Substitutions in a minibinder against Tenacibaculum maritimum single-stranded DNA-binding protein

Target sequence: MSSLKNSVTLFGNILNNPKLIPQSNNRKLVVFNFNVVEDYKDSNRKKRVSATIVNVIAWNEKAQYIYDNLKKGTQIAIDGRIKTRQLKIDRNTEYKTEVQIDEFLILNT

Starting binder sequence: MSEEEEIEKEADIRSTRMLIAIFSENVEITRDIAKNNPEKREVALRFHRKAKEFKRHFERQLEKIEAQ

Structure prediction before any mutation:
Amino acid sequence: MSSLKNSVTLFGNILNNPKLIPQSNNRKLVVFNFNVVEDYKDSNRKKRVSATIVNVIAWNEKAQYIYDNLKKGTQIAIDGRIKTRQLKIDRNTEYKTEVQIDEFLILNT
Amino acid sequence: MSEEEEIEKEADIRSTRMLIAIFSENVEITRDIAKNNPEKREVALRFHRKAKEFKRHFERQLEKIEAQ
């Protein structure tokens, strides 16, 4: 039996000020949207730079640090993994796919 | 080569050079962080290697476009 490798490396910038969300048992969650630097071709087949937006999360000490020190426009590099959370909204089940940070580096100061 | 193809090629070259410039800067930034911050050195060097990998990727793309 083998394990699946679930790893992403992203360079880019924060699109909105991180939001700190308290959780049960003194856990902390931070959430923000992140613009990934990459290329793609638009519907007119023209190559463009950067249009991939992902939801990013972090927990506990990383969450507090990110909330305290990062803001809209901050450039960072992220190592993380893909996580999906199941959200129950009324009678519906929704899935939210996010990048969970394992490590990060602030690229501008 | 038609005029339309030439215009598209020039646009692809500009976009690819922008990506090379972005990751060239990230190569230097991550190197500087690793040099100046011992507690971040291992993490910064890991991202430095990735930035170099991405820069080389786009340099190869540029070579392909220019050979068209």

The site lies mainly on the target's strands. The 68-residue binder covers target Thr9, Phe11, Val37, Leu105 and Leu107 with two helices, and reaches the acidic Glu38, Asp39 and Asp79. All structures and outcomes here are computed predictions, and none has been tested experimentally. Substitutions always refer to the binder, and the starting design is the first running best.

A44L/F47L leaves the binder a much weaker binder by prediction. In helix 2, binder Ala44 lies against target Leu105, while binder Phe47 nestles among target Thr9, Phe11, Ala77, Ile78, Asp79, Phe104 and Leu105. The mutant cannot be placed reliably on the target. Leucine may underfill the space left by the ring or crowd the alanine's position, and the pair cannot distinguish these.

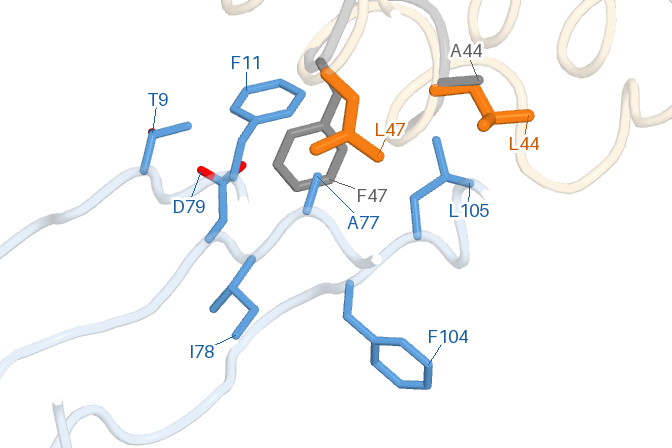
F47L and A44L laid onto the earlier pose near target Thr9, Phe11 and Leu105, with old side chains gray, new ones orange and target residues blue. Only one of the repeated predictions is pictured each time, with dashes for its possible hydrogen bonds; the text goes by what most predictions agree on, which may be fewer bonds.

The model says E8V/S15A strengthens the interface with the target. Neither helix 1 position has a consistent contact beforehand. Now binder Val8 grazes target Asn44, Arg45 and Lys46, and binder Ala15 rests against target Lys47 and Arg48. Binder Ala11 also meets target Lys46, and binder Asp12 gains a salt bridge to target Lys41 and a hydrogen bond to the backbone of target Lys47. The less polar helix face plausibly settles closer to this stretch. Both substitutions are carried forward.

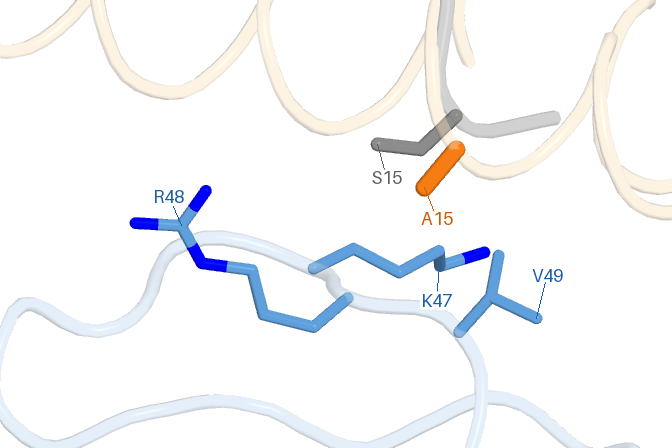
S15A beside target Lys47, Arg48 and Val49.

The A11Q/I29F mutant is thought to be far less able to bind the target. Both positions are in helix 1. Binder Gln11 keeps the alanine's contact with target Lys46, and binder Phe29 keeps the isoleucine's contact with target Leu107 while reaching Asn108. The contacts do not explain the drop, although both replacements are bulkier and may fit less comfortably.

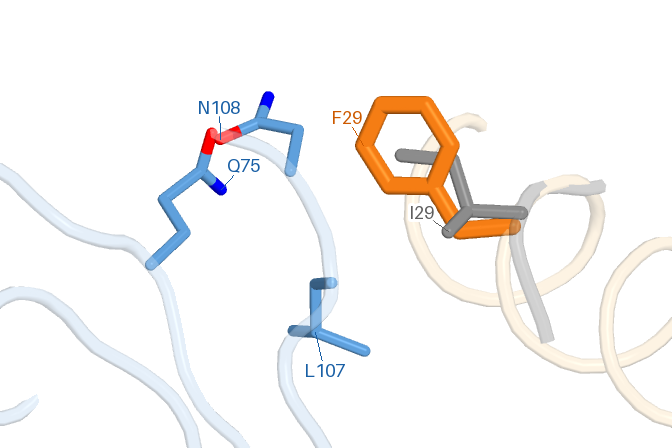
I29F beside target Gln75, Leu107 and Asn108.

F23Y/D32N is predicted to bind more strongly than the running best. In helix 1, binder Tyr23 stays against target Phe11 but gives up the phenylalanine's contact with Val37, and binder Leu19 loses target Glu38. Position 32 has no lasting target contact before or after. Tyrosine preserves the aromatic pairing and asparagine removes a negative charge, but the contacts offer no clear reason for the gain. Both substitutions join the running best.

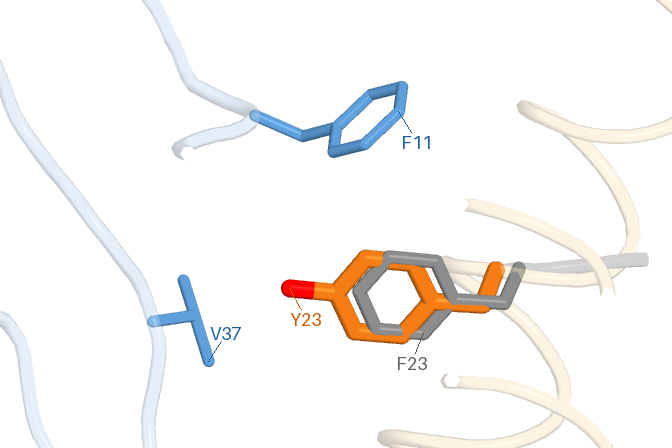
F23Y beside target Phe11 and Val37.

Once L19Q/F47V is made, the binder is expected to grip the target far more loosely, and no dependable complex emerges. Binder Leu19 in helix 1 normally lies against target Asp39 and Val49. Glutamine makes that position polar, while valine at binder position 47 is probably too short to fill the ring's space between target Thr9 and Leu105. Either change could unseat the binder.

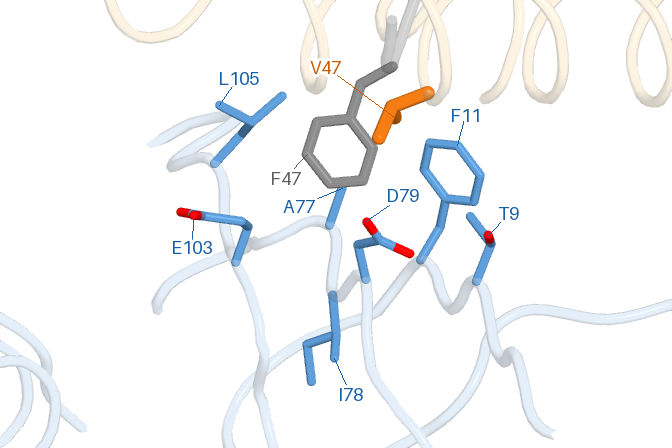
F47V among target Thr9, Phe11, Ala77, Asp79 and Leu105.

E4Q/L19A gives a much weaker binder in the model. Binder position 4 stays off the target, while binder Ala19 retains target Val49 but no longer reaches Asp39. Binder Ala11 loses target Lys46, and binder Asp12 trades its bonds to target Lys41 and Lys47 for a salt bridge to Arg48. New links from binder Tyr23 to the target Val37 backbone and from binder Arg46 to target Asp79 do not compensate. Shortening the leucine may let helix 1 shift.

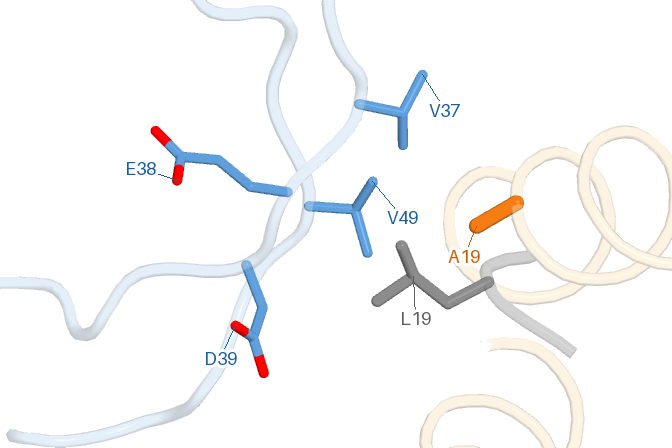
L19A beside target Val37, Glu38, Asp39 and Val49.

According to the model, I22F/F54H greatly weakens the interface. In helix 1, binder Phe22 adds target Phe11 to the isoleucine's contact with Val37. In helix 2, binder His54 keeps target Phe11 but loses Thr9. Nearby contacts rearrange, with binder Lys50 meeting target Phe11 and binder Arg46 losing its salt bridge to target Glu103. An extra ring may crowd this patch, or histidine may be too polar for it.

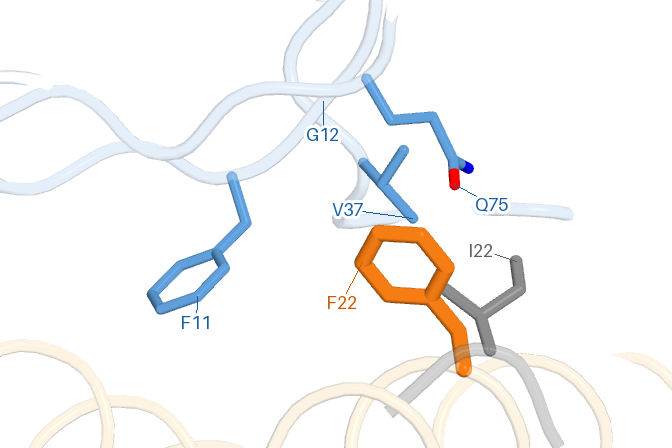
I22F beside target Phe11, Gly12, Val37 and Gln75.

The I29E/V43P mutant is thought to be less able to bind the target. Binder Glu29 still touches target Leu107 and adds a hydrogen bond to the Asn108 backbone. In helix 2, binder Val43 lies against target Glu103 and Leu105, whereas proline only brushes Glu103, and binder Lys40 now meets Leu105. A charge beside a leucine and a proline within a helix are both plausible costs.

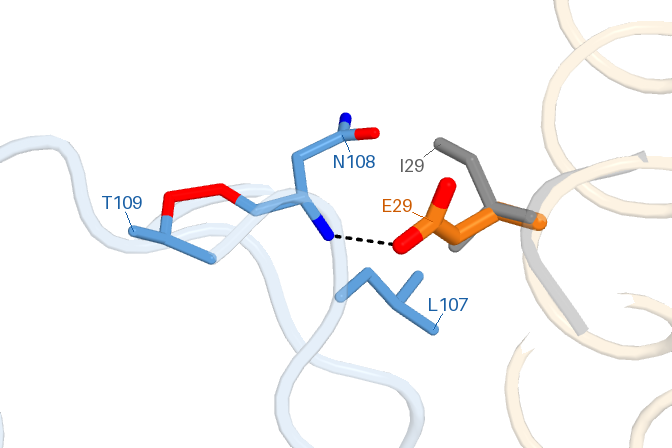
I29E beside target Leu107, Asn108 and Thr109.

For I7V/N26D, computed binding is far weaker than that of the running best. The helix 1 contacts hardly change: binder position 7 still skims target Lys46, and binder position 26 still meets target Phe11. One possible explanation is that aspartate, although shaped like asparagine, is costly to strip of water beside an aromatic ring.

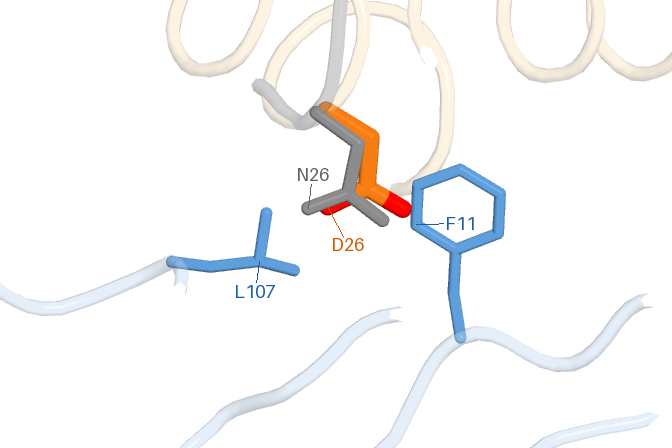
N26D beside target Phe11 and Leu107.

With N26Y/Q61W in place, the predicted grip on the target is much looser. Binder Tyr26 keeps target Phe11 and reaches Leu107. In helix 2, binder Trp61 lies against target Lys47 but lacks the glutamine's hydrogen bond to it, and the bond from binder Thr16 to the same lysine also disappears. The lysine may need these polar partners, or the large rings may fit poorly.

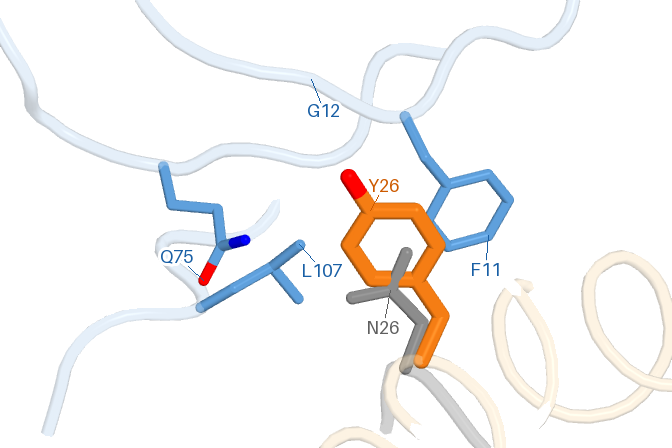
N26Y beside target Phe11, Gly12, Gln75 and Leu107.

F47L/F54H leaves the binder far weaker by prediction, with no trustworthy placement on the target. Both original helix 2 rings touch target Thr9 and Phe11, so the mutant likely erodes the hydrophobic center of the interface. Each substitution has already appeared in another unfavorable pair, which casts suspicion on both without isolating either.

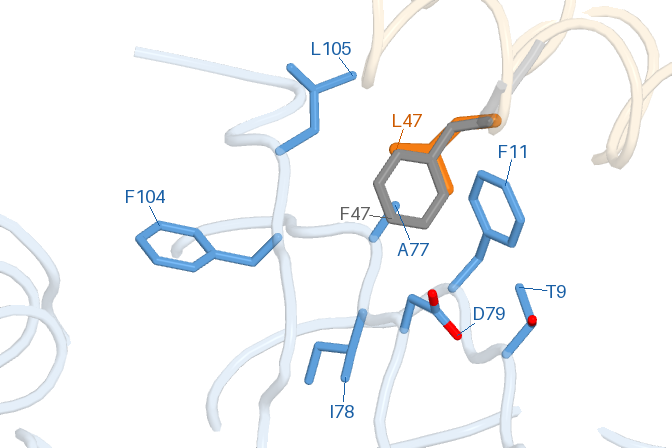
F47L laid onto the earlier pose among target Thr9, Phe11, Ala77, Asp79 and Leu105.

The model says I22L/Y23I sharply weakens the interface. Binder Leu22 preserves the contact with target Val37, but binder Ile23 only just reaches target Phe11. Binder Ile7 moves against target Lys46, and binder Lys50 gains a hydrogen bond to target Thr9 and a salt bridge to Asp79. These gains apparently cannot make up for the missing aromatic ring, although the altered branching at position 22 may also matter.

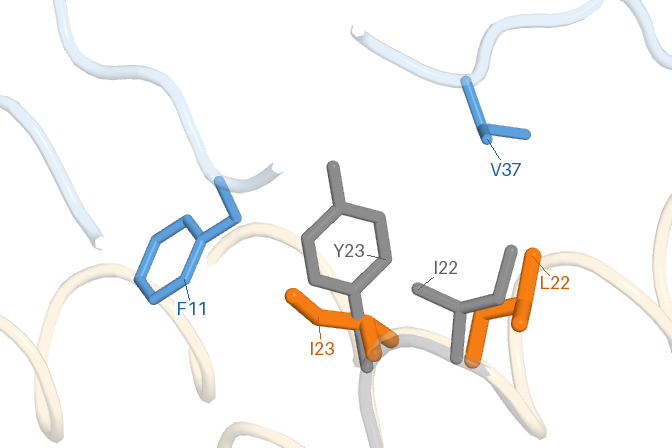
I22L and Y23I beside target Phe11 and Val37.

The V8F/L19I mutant is expected to be much less able to bind the target. Binder Phe8 makes fuller contact with target Arg45 and Lys46 than valine does. Binder Ile19 keeps target Asp39 but exchanges Val49 for Glu38, and binder Gln61 loses its hydrogen bond to target Lys47. Isoleucine branches closer to the backbone than leucine and may suit this spot less well, or the new ring may displace helix 1.

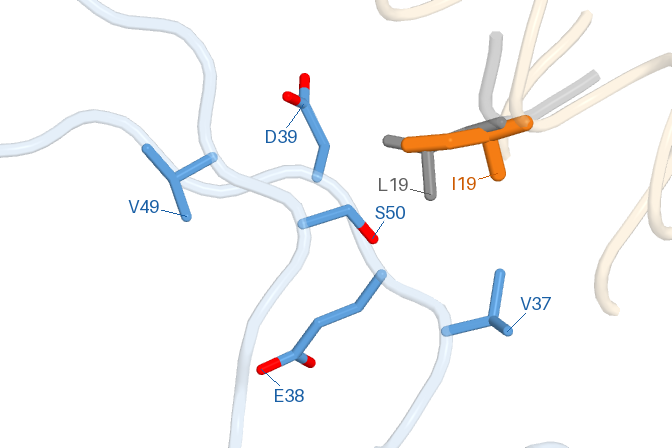
L19I beside target Val37, Glu38, Asp39 and Val49.

I33L/A51E is predicted to bind far less strongly than the running best, and its position on the target is uncertain. Beforehand, binder Ile33 in helix 1 touches target Leu105, and binder Ala51 in helix 2 touches target Phe11. Forcing a longer, charged side chain against that ring seems the harsher change, but the leucine cannot be cleared.

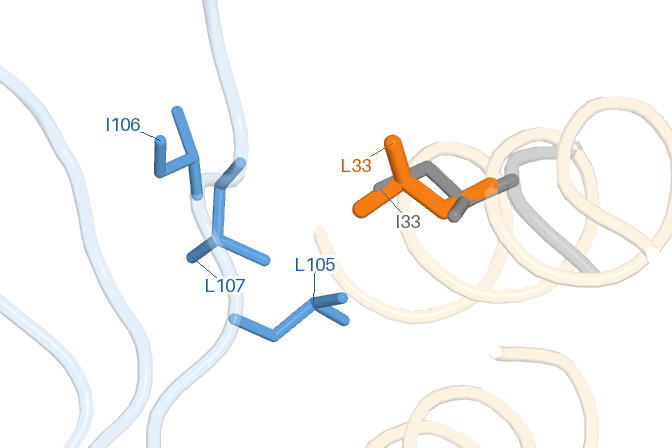
I33L laid onto the earlier pose beside target Leu105, Ile106 and Leu107.

Once K50A/F54Y is made, the modelled grip is about as tight as that of the running best. Binder Ala50 touches target Phe11, whereas the lysine touches Thr9. Binder Tyr54 stays against target Phe11 and hydrogen bonds to the Thr9 backbone. Tyrosine retains the six-membered ring, and the lysine looks dispensable in its company, though opposing effects could cancel. Neither substitution is kept.

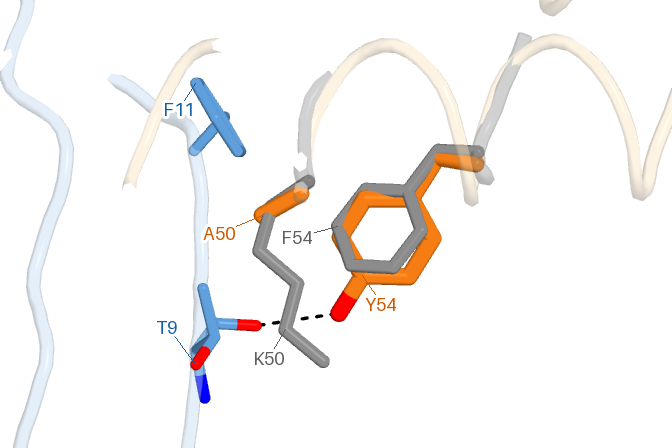
F54Y and K50A beside target Thr9 and Phe11.

R46I/K50H makes for a weaker predicted binder. In helix 2, binder Arg46 forms a salt bridge with target Glu103, while isoleucine merely brushes target Asp79. Binder His50 keeps target Thr9 and adds Phe11. Since the previous mutant tolerates losing the lysine, the lost salt bridge is the likelier cause, although histidine could bring its own cost.

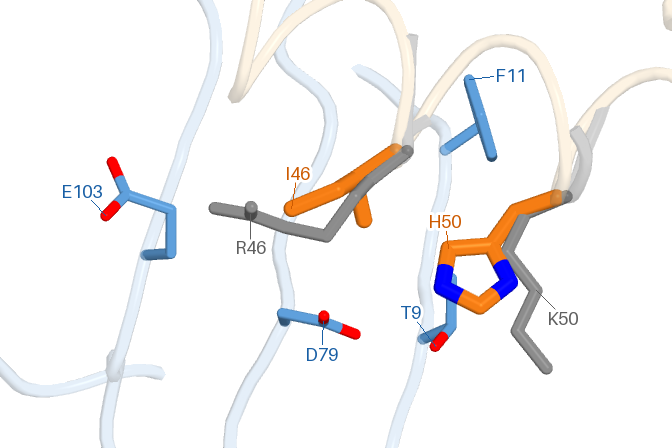
K50H and R46I beside target Thr9, Phe11, Asp79 and Glu103.

The model says E6K/H48F leaves the interface about as strong as before. Neither binder position 6 in helix 1 nor position 48 in helix 2 holds a persistent target contact with either side chain. That probably explains why a charge reversal and a more hydrophobic ring matter so little. The running best is unchanged.

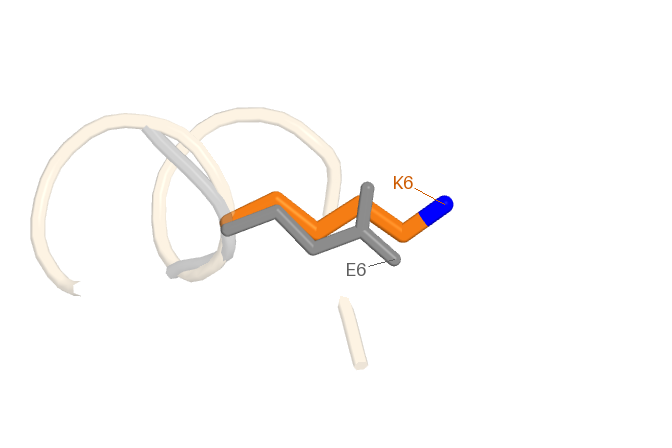
E6K, with no target residue close enough to be drawn.

The best design overall carries E8V/S15A/F23Y/D32N. It is predicted to bind far better than the starting design, and its interface is modelled with confidence.

Final binder sequence: MSEEEEIVKEADIRATRMLIAIYSENVEITRNIAKNNPEKREVALRFHRKAKEFKRHFERQLEKIEAQ

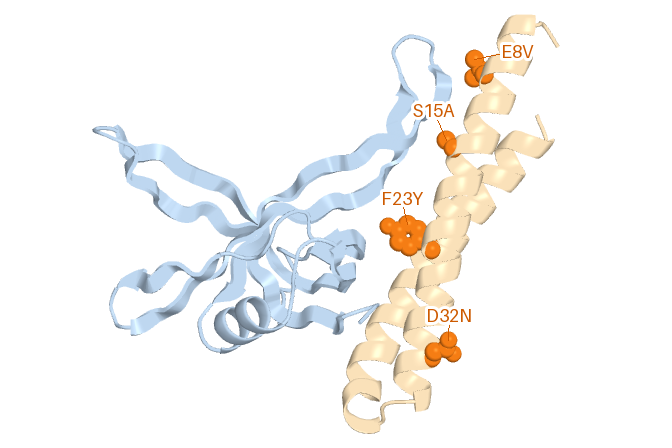
The final complex, with the target pale blue, the binder pale orange and side chains that differ from the start as orange spheres.

Because substitutions come in pairs, the preferences at individual positions are inferences. The predictions favor a hydrophobic center around target Phe11, with binder Phe47 filling the space between target Thr9 and Leu105 and with phenylalanine or tyrosine at binder positions 23 and 54. Beside these, they favor a small Ala51 and a neutral Asn26. Binder Leu19 and Ile22 cover target Val49 and Val37, while binder Ile29, Ile33 and Val43 cover target Leu107 and Leu105.

Along the target's basic stretch from Lys41 to Arg48, the predictions favor compact nonpolar side chains at binder positions 8, 11 and 15, with binder Asp12, Thr16 and Gln61 supplying polar bonds. Across the site, binder Arg46 provides a positive partner for target Glu103. The changes to avoid are replacing the central rings with aliphatic residues or histidine, placing acids against target Phe11, reshaping binder Leu19, and enlarging side chains that already fit, since added contacts often accompany weaker predicted binding here.